# Side-chain changes in a minibinder modelled against a hydrogenase maturation protease

## The sequences and the site

The target is a hydrogenase maturation protease from Thermoprotei: MSSKIIGVGNTLFGDDGVGFYYAYALRECSKSSVPIVSVETLDYSSLELIEGASNVVFIDAGNPGRLSEPRLFLFEKEELEGIIGNSGVSAVDPHDLSPLQLVYIGYSLGSFGGKAFFLVIPSFRIDIGFGLSRETAEKVFGSLVLLESLVRGLGETLIVDKECFSRKINEKVVYDSSP

The starting design is a minibinder of 94 residues: SEVKEKVRSELRRYAKQAIEAKPLPSELKVRLPPPSEDNELLEEVREAILEVLEEYREEMEANGIKVEVEIVEGGSMADAVKSVMRQLKRIASR

Modelled complex:
Amino acid sequence: MSSKIIGVGNTLFGDDGVGFYYAYALRECSKSSVPIVSVETLDYSSLELIEGASNVVFIDAGNPGRLSEPRLFLFEKEELEGIIGNSGVSAVDPHDLSPLQLVYIGYSLGSFGGKAFFLVIPSFRIDIGFGLSRETAEKVFGSLVLLESLVRGLGETLIVDKECFSRKINEKVVYDSSP
Amino acid sequence: SEVKEKVRSELRRYAKQAIEAKPLPSELKVRLPPPSEDNELLEEVREAILEVLEEYREEMEANGIKVEVEIVEGGSMADAVKSVMRQLKRIASR
Repeated sequence: MSSKIIGVGNTLFGDDGVGFYYAYALRECSKSSVPIVSVETLDYSSLELIEGASNVVFIDAGNPGRLSEPRLFLFEKEELEGIIGNSGVSAVDPHDLSPLQLVYIGYSLGSFGGKAFFLVIPSFRIDIGFGLSRETAEKVFGSLVLLESLVRGLGETLIVDKECFSRKINEKVVYDSSP
Repeated sequence: SEVKEKVRSELRRYAKQAIEAKPLPSELKVRLPPPSEDNELLEEVREAILEVLEEYREEMEANGIKVEVEIVEGGSMADAVKSVMRQLKRIASR
């Protein structure tokens, strides 16, 4: 029934803010049948964002060096248990949750039973300072088709004004020149 | 700068939360990289951290939060900010 797009990222730390900027640009530059939310961090109160949703789509930064291209993941509860359960409960910081951890907690508490998709954007520089590297901004543009296809596959509408979106993302590029 | 104000604002919020939580005796270890020549942004962020610590030091210590600050080689300012934020959040949850 209800689906949501949630951009996650701390804008203080360069490319780590990409999910926040992405969601912000979508809100400014698209017509969407689903809510689009941007947040800087997740904690236990963030369960409210996913509670009762049929589908959630997180947009988040990947760790530098882990990915060279955007990736869309879907994990079943059992897969999340394998990933998170191997670390135990003590590895979870209730005040700094990953999207995966938040979903796992939601499944475990029964407050979320839907599908969770994770659009992971490559990051290249995670330094203190606002703004995106040019490299990450380019990956955002390349990822848009993945997001549009996913939303359409969920039976929802996301119509992006690509000129507007490009401008809003490019306004956040501050590492344009190499050091 | 806008970055300095954001760091200061976030750290103030977490410091207040830690104090209001009436925590068990705790330690806040602030490990900063050495001063940077001609990197104004990093020095502004250092100022933000130190200003918040000075603003709240007496109240934090009165509530059992021992504050230690040191300069260490090999760290980054981003790691320092993240570490202070995590520590304050953890103290608030105890």

The site is made of target loops. It includes the nonpolar residues Leu12, Phe13, Ile128 and Phe130, the acidic Glu40, and a polar stretch containing Asp93, His95 and Asp96. The binder faces it mainly with helices 1 and 3. All structures and binding effects described here are predicted by computer, and none is an experimental result. Each mutant is compared with the parent sequence, meaning the best design up to that point.

## Helices 1 and 3 at the nonpolar loops

The first mutant carries K6L, in helix 1. The binder's Lys6 lies against the target's Leu12 and Phe130 and forms a salt bridge with its Glu40. The change is computed to be strongly unfavorable, and the starting design remains the parent sequence. No reliable binding arrangement emerges for the mutant, so its contacts cannot be read. Lysine combines a flexible hydrocarbon stem with a charged tip, and a shorter, branched, uncharged leucine may be a poor substitute between nonpolar and acidic neighbors.

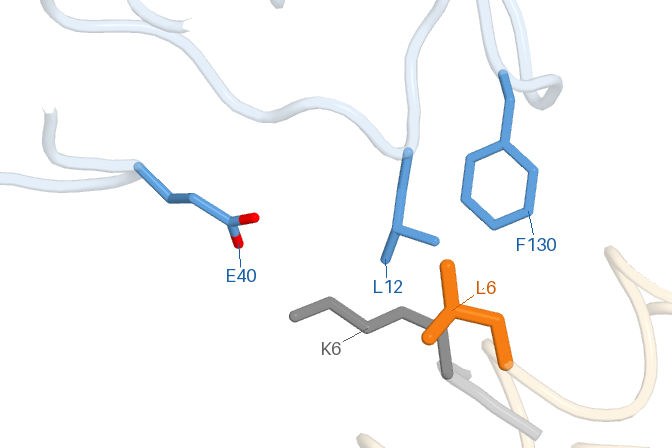
K6L is shown near Leu12, Glu40 and Phe130, with the old side chain in gray, the new one in orange and target residues in blue. Each close-up shows one of several predicted models, with close polar atoms joined by dashes; only those that persist from model to model count as bonds in the text.

In helix 3, A78M replaces an alanine that touches the target's Phe13 and Ile128. This change is computed to be favorable, and the mutant becomes the parent sequence. Met78 keeps those contacts and also reaches the target's Ile126 and Asp127. The likely benefit is that a long, flexible side chain covers surface beyond the reach of alanine's methyl group.

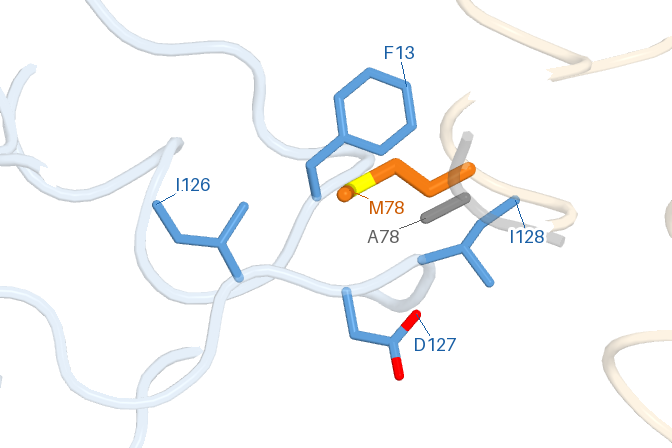
A78M is shown with the target's Phe13, Ile126, Asp127 and Ile128.

V7L enlarges a helix 1 valine that rests on the target's Leu12. The computed effect is unfavorable, so Val7 stays. Despite its extra carbon, Leu7 makes no lasting contact with the target. Leucine branches farther from the backbone than valine, and that shape may fit this space less well.

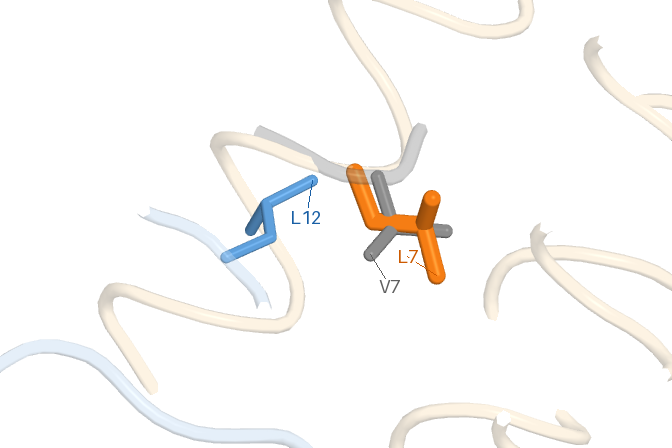
V7L is shown beside the target's Leu12.

One helical turn earlier, V3Y replaces a valine whose only target partner is Phe130. The mutant is computed to be favorable and is taken as the new parent sequence. Tyr3 lies against the target's Leu12, Ile128, Gly129 and Phe130, and hydrogen bonds to the backbone of Leu12 and Gly129. In helix 2 of the binder, Leu42 gains contact with Ile128 as Val45 loses it. Tyrosine probably suits this spot because its ring covers nonpolar surface while its hydroxyl can pair with exposed backbone groups.

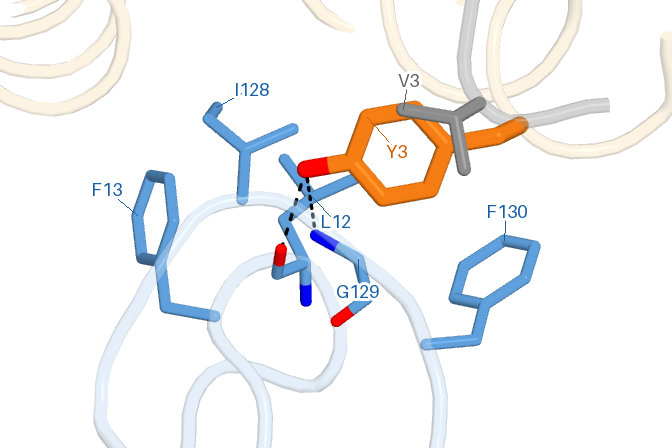
V3Y is shown among the target's Leu12, Phe13, Ile128, Gly129 and Phe130.

## The His95 loop and the periphery

The next mutant combines K22E and R86L. The binder's Lys22 sits in a loop with no regular target contact, while Arg86, in helix 3, forms salt bridges with the target's Asp93 and Asp96. Together the changes are computed to be favorable, and both enter the parent sequence. Glu22 also stays clear of the target, and Leu86 gives up the salt bridges to rest on the target's His95.

Exposed salt bridges often contribute little because water competes for the charges, so covering a histidine ring may be a useful trade. Neither change is tested alone, however, and the gain belongs to the pair. The binder's Lys6 also loses its salt bridge with Glu40 here, which suggests that the loss of this bridge is not the whole explanation for K6L.

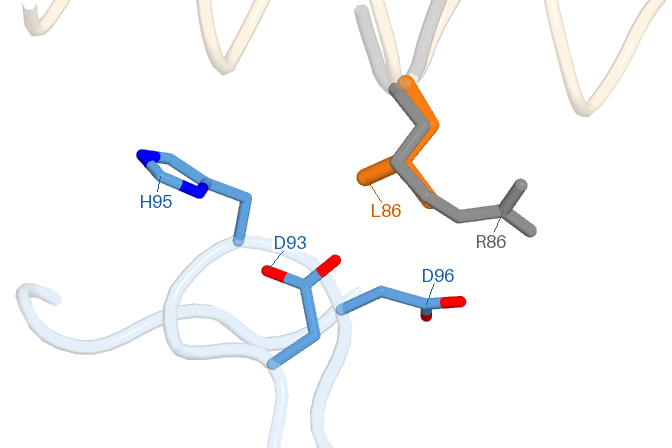
R86L is shown with the target's Asp93, His95 and Asp96.

S36N alters a binder loop serine that has no persistent target partner. It is computed to be essentially neutral and is not retained. Asn36 likewise makes no steady contact, as might be expected when one small polar residue replaces another outside the interface.

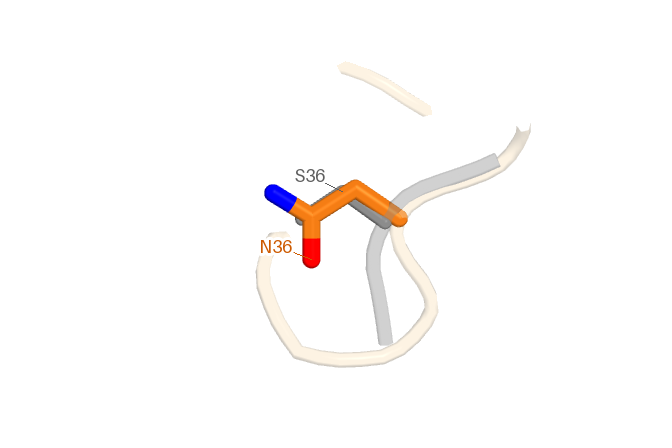
S36N is shown with no target residue close enough to be drawn.

V84A shortens a helix 3 valine that does not engage the target. The calculation finds little difference, and the parent sequence stands. Ala84 does not engage it either. Although this helix carries much of the interface, position 84 apparently contributes little to it.

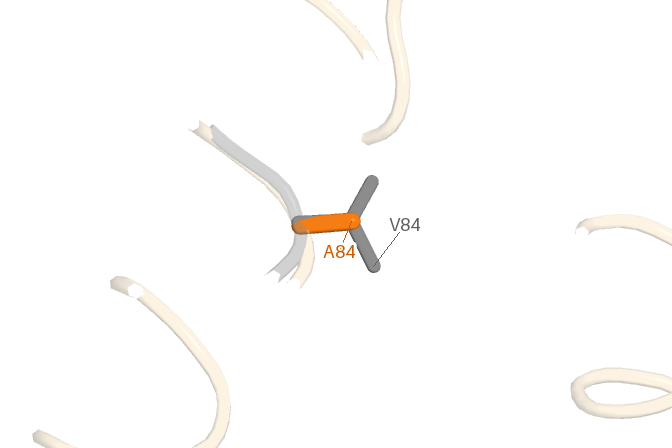
V84A is shown without target residues, since none lies near enough.

E2F and K89Y together introduce aromatic rings at opposite ends of the binder sequence. Glu2, in helix 1, touches the target's Phe130, and Lys89, in helix 3, lies along its His95. The combination is computed to be strongly unfavorable and is set aside. The complex cannot be modelled with confidence, leaving no new contacts to interpret. One or both rigid rings may be hard to accommodate where flexible, charged side chains sat, but the effect cannot be assigned to either.

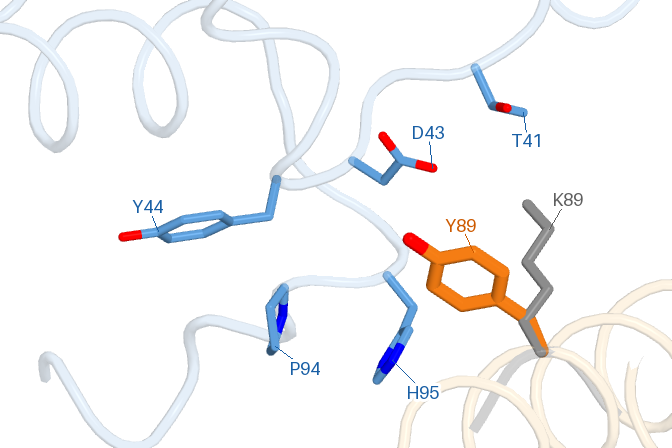
K89Y is shown laid onto the parent sequence's pose, near the target's Thr41, Asp43, Tyr44, Pro94 and His95.

Another mutant joins S36N and V84A, at two binder positions that lack steady target contacts. The pair is computed to make no appreciable difference and is not carried forward. Both new residues remain out of contact, in keeping with their behavior as single changes.

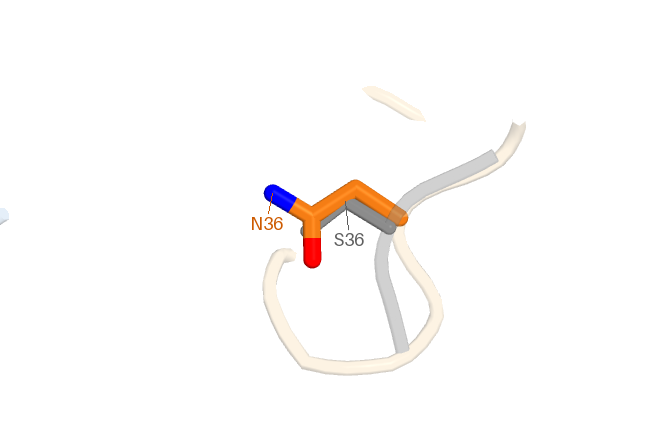
S36N is shown in the double mutant, with no target residue near enough to draw.

## Around Phe130, Leu12 and Phe13

Y3V restores the starting valine, removing the tyrosine that spans the target's Leu12, Ile128, Gly129 and Phe130 and bonds to its backbone. The reversal is computed to be unfavorable, and Tyr3 is kept. Val3 touches only Phe130. The binder regains the Lys6 salt bridge with Glu40, the Val7 contact with Leu12 and the Val45 contact with Ile128, while Leu42 leaves Ile128. These recovered contacts apparently do not make up for the tyrosine's packing and hydrogen bonds.

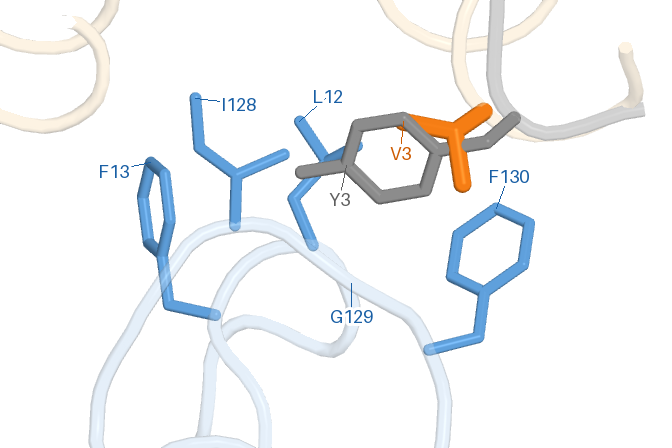
Y3V is shown with the target's Leu12, Phe13, Ile128, Gly129 and Phe130.

Next door, E2N replaces the binder glutamate that leans on the target's Phe130. The computed effect is negligible, so the parent sequence is unchanged. The shorter Asn2 only grazes Phe130, suggesting that neither this contact nor the negative charge matters much.

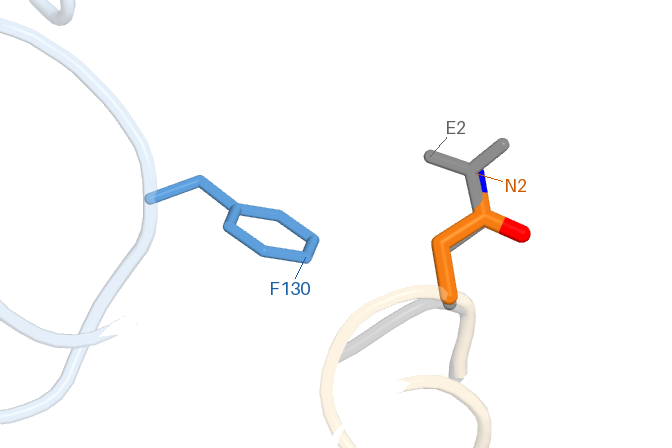
E2N is shown beside the target's Phe130.

S36N is then paired with M85N. The binder's Ser36 is out of contact, whereas Met85, in helix 3, touches the target's Leu12. This mutant is computed to be about level with the parent sequence and is not adopted. Neither asparagine holds a target contact, but the binder's Val7 returns to Leu12 and Lys6 again pairs with Glu40. Those interactions may offset the loss of the methionine.

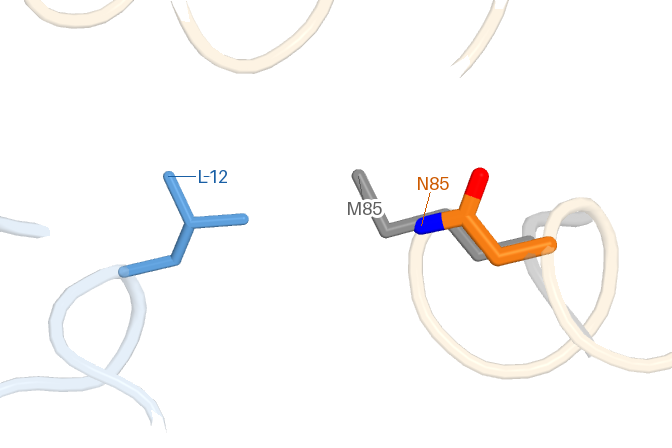
M85N is shown near the target's Leu12.

M78R puts a charged residue in place of the binder methionine that covers the target's Phe13, Ile126, Asp127 and Ile128. It is computed to be roughly neutral, and Met78 remains. Arg78 still lies against Phe13, Ile126 and Asp127, but both it and the binder's Leu42 are off Ile128. The binder's Lys82 gains a salt bridge with Asp96. Arginine's long stem probably does part of methionine's job, which suggests that reach matters more here than a strictly nonpolar side chain.

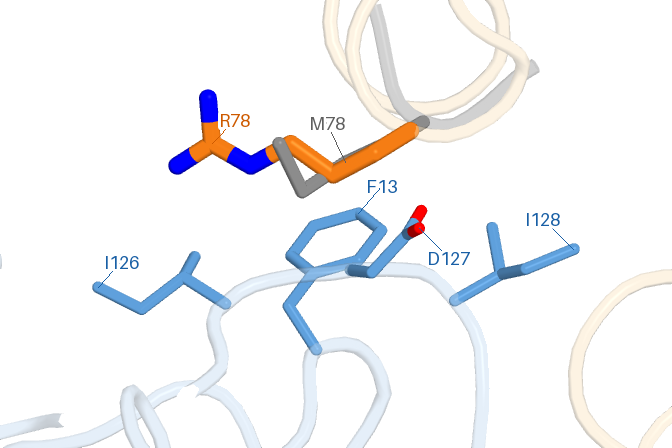
M78R is shown with the target's Phe13, Ile126, Asp127 and Ile128.

## The edges of the site and the Gly129 loop

L86I and R90D both fall in helix 3. The binder's Leu86 and Arg90 each touch the target's His95, and Arg90 also forms a salt bridge with Asp93. The double change is computed to be unfavorable and is dropped. Ile86 rests on Asp96 instead of His95, while Asp90 places a negative charge close to Asp93. Charge repulsion and reduced cover of His95 are both plausible causes, and this mutant does not separate them.

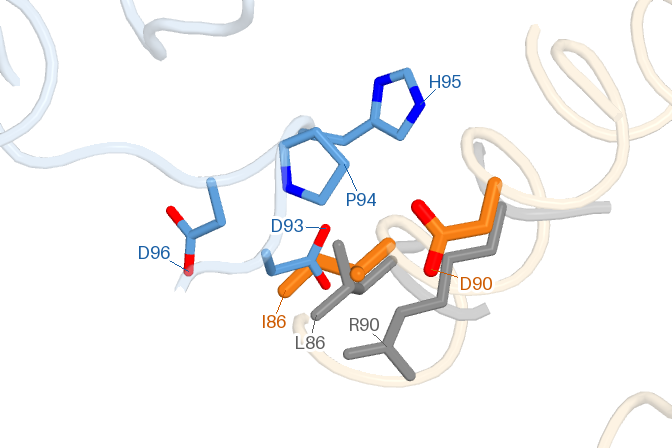
L86I and R90D are shown with the target's Asp93, Pro94, His95 and Asp96.

N39S shortens a binder loop asparagine that just brushes the target's Pro179. Predicted binding is about the same, and the change is not kept. Ser39 has no steady target partner, so the original contact was probably incidental.

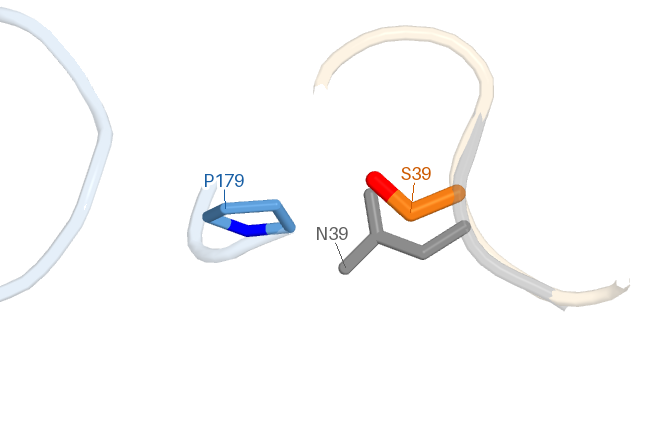
N39S is shown near the target's Pro179.

Y3K substitutes lysine for the binder tyrosine that packs against the target's Leu12, Ile128, Gly129 and Phe130 and hydrogen bonds to the backbone there. The change is computed to be strongly unfavorable, and Tyr3 stays. No dependable model of the complex results. Lysine has length but lacks the ring and hydroxyl, and would probably bring a charge into largely nonpolar surroundings. That could explain why its predicted penalty exceeds that of the small but nonpolar valine.

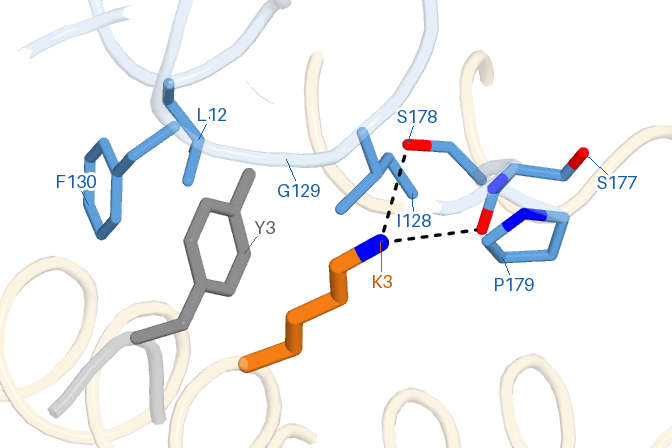
Y3K is shown with the target's Leu12, Ile128, Gly129 and Phe130, along with Ser177, Ser178 and Pro179.

## The interface as a whole

The best design carries V3Y, K22E, A78M and R86L. It is computed to be far more favorable than the starting design, and its interface is predicted with confidence.

Its sequence is: SEYKEKVRSELRRYAKQAIEAEPLPSELKVRLPPPSEDNELLEEVREAILEVLEEYREEMEANGIKVEVEIVEGGSMMDAVKSVMLQLKRIASR

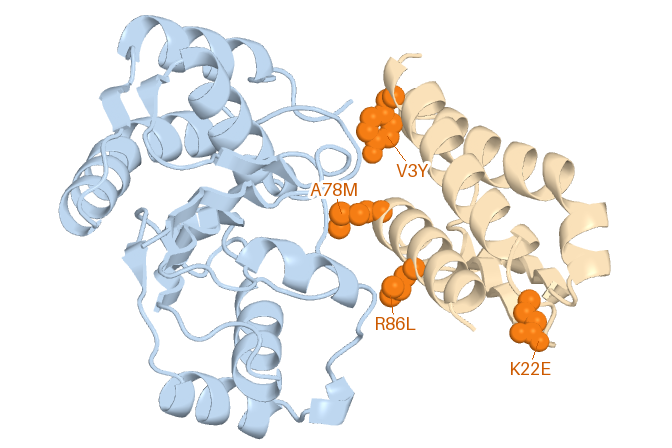
The whole final complex is shown with the target in pale blue, the binder in pale orange and the side chains that differ from the start as orange spheres.

The predictions favor a binder that covers the target's nonpolar loops with well-fitted side chains. The clearest preference is for tyrosine at binder position 3, where it packs between Leu12 and the Ile128 to Phe130 stretch and bonds to the backbone. Position 78 favors a long side chain reaching from Phe13 to Ile126 and Asp127, with methionine and arginine performing similarly. Lysine at position 6 and valine at position 7 are each preferred to leucine.

At the polar end, the favored design surrounds the target's His95 with Leu86, Lys89, Arg90 and Ser93, and pairs Arg90 with the target's Asp93. The evidence for positions 86, 89 and 90 comes only from double mutants. Binder positions 2, 36, 39, 84 and 85 tolerate the small residues tried there, with no computed gain.

The predictions argue against valine and especially lysine at position 3, against the aromatic pair at positions 2 and 89, and against combining isoleucine at 86 with an acid at 90. Salt bridges come and go without consistently tracking predicted binding, so they appear a weaker guide on this target than side-chain shape and packing.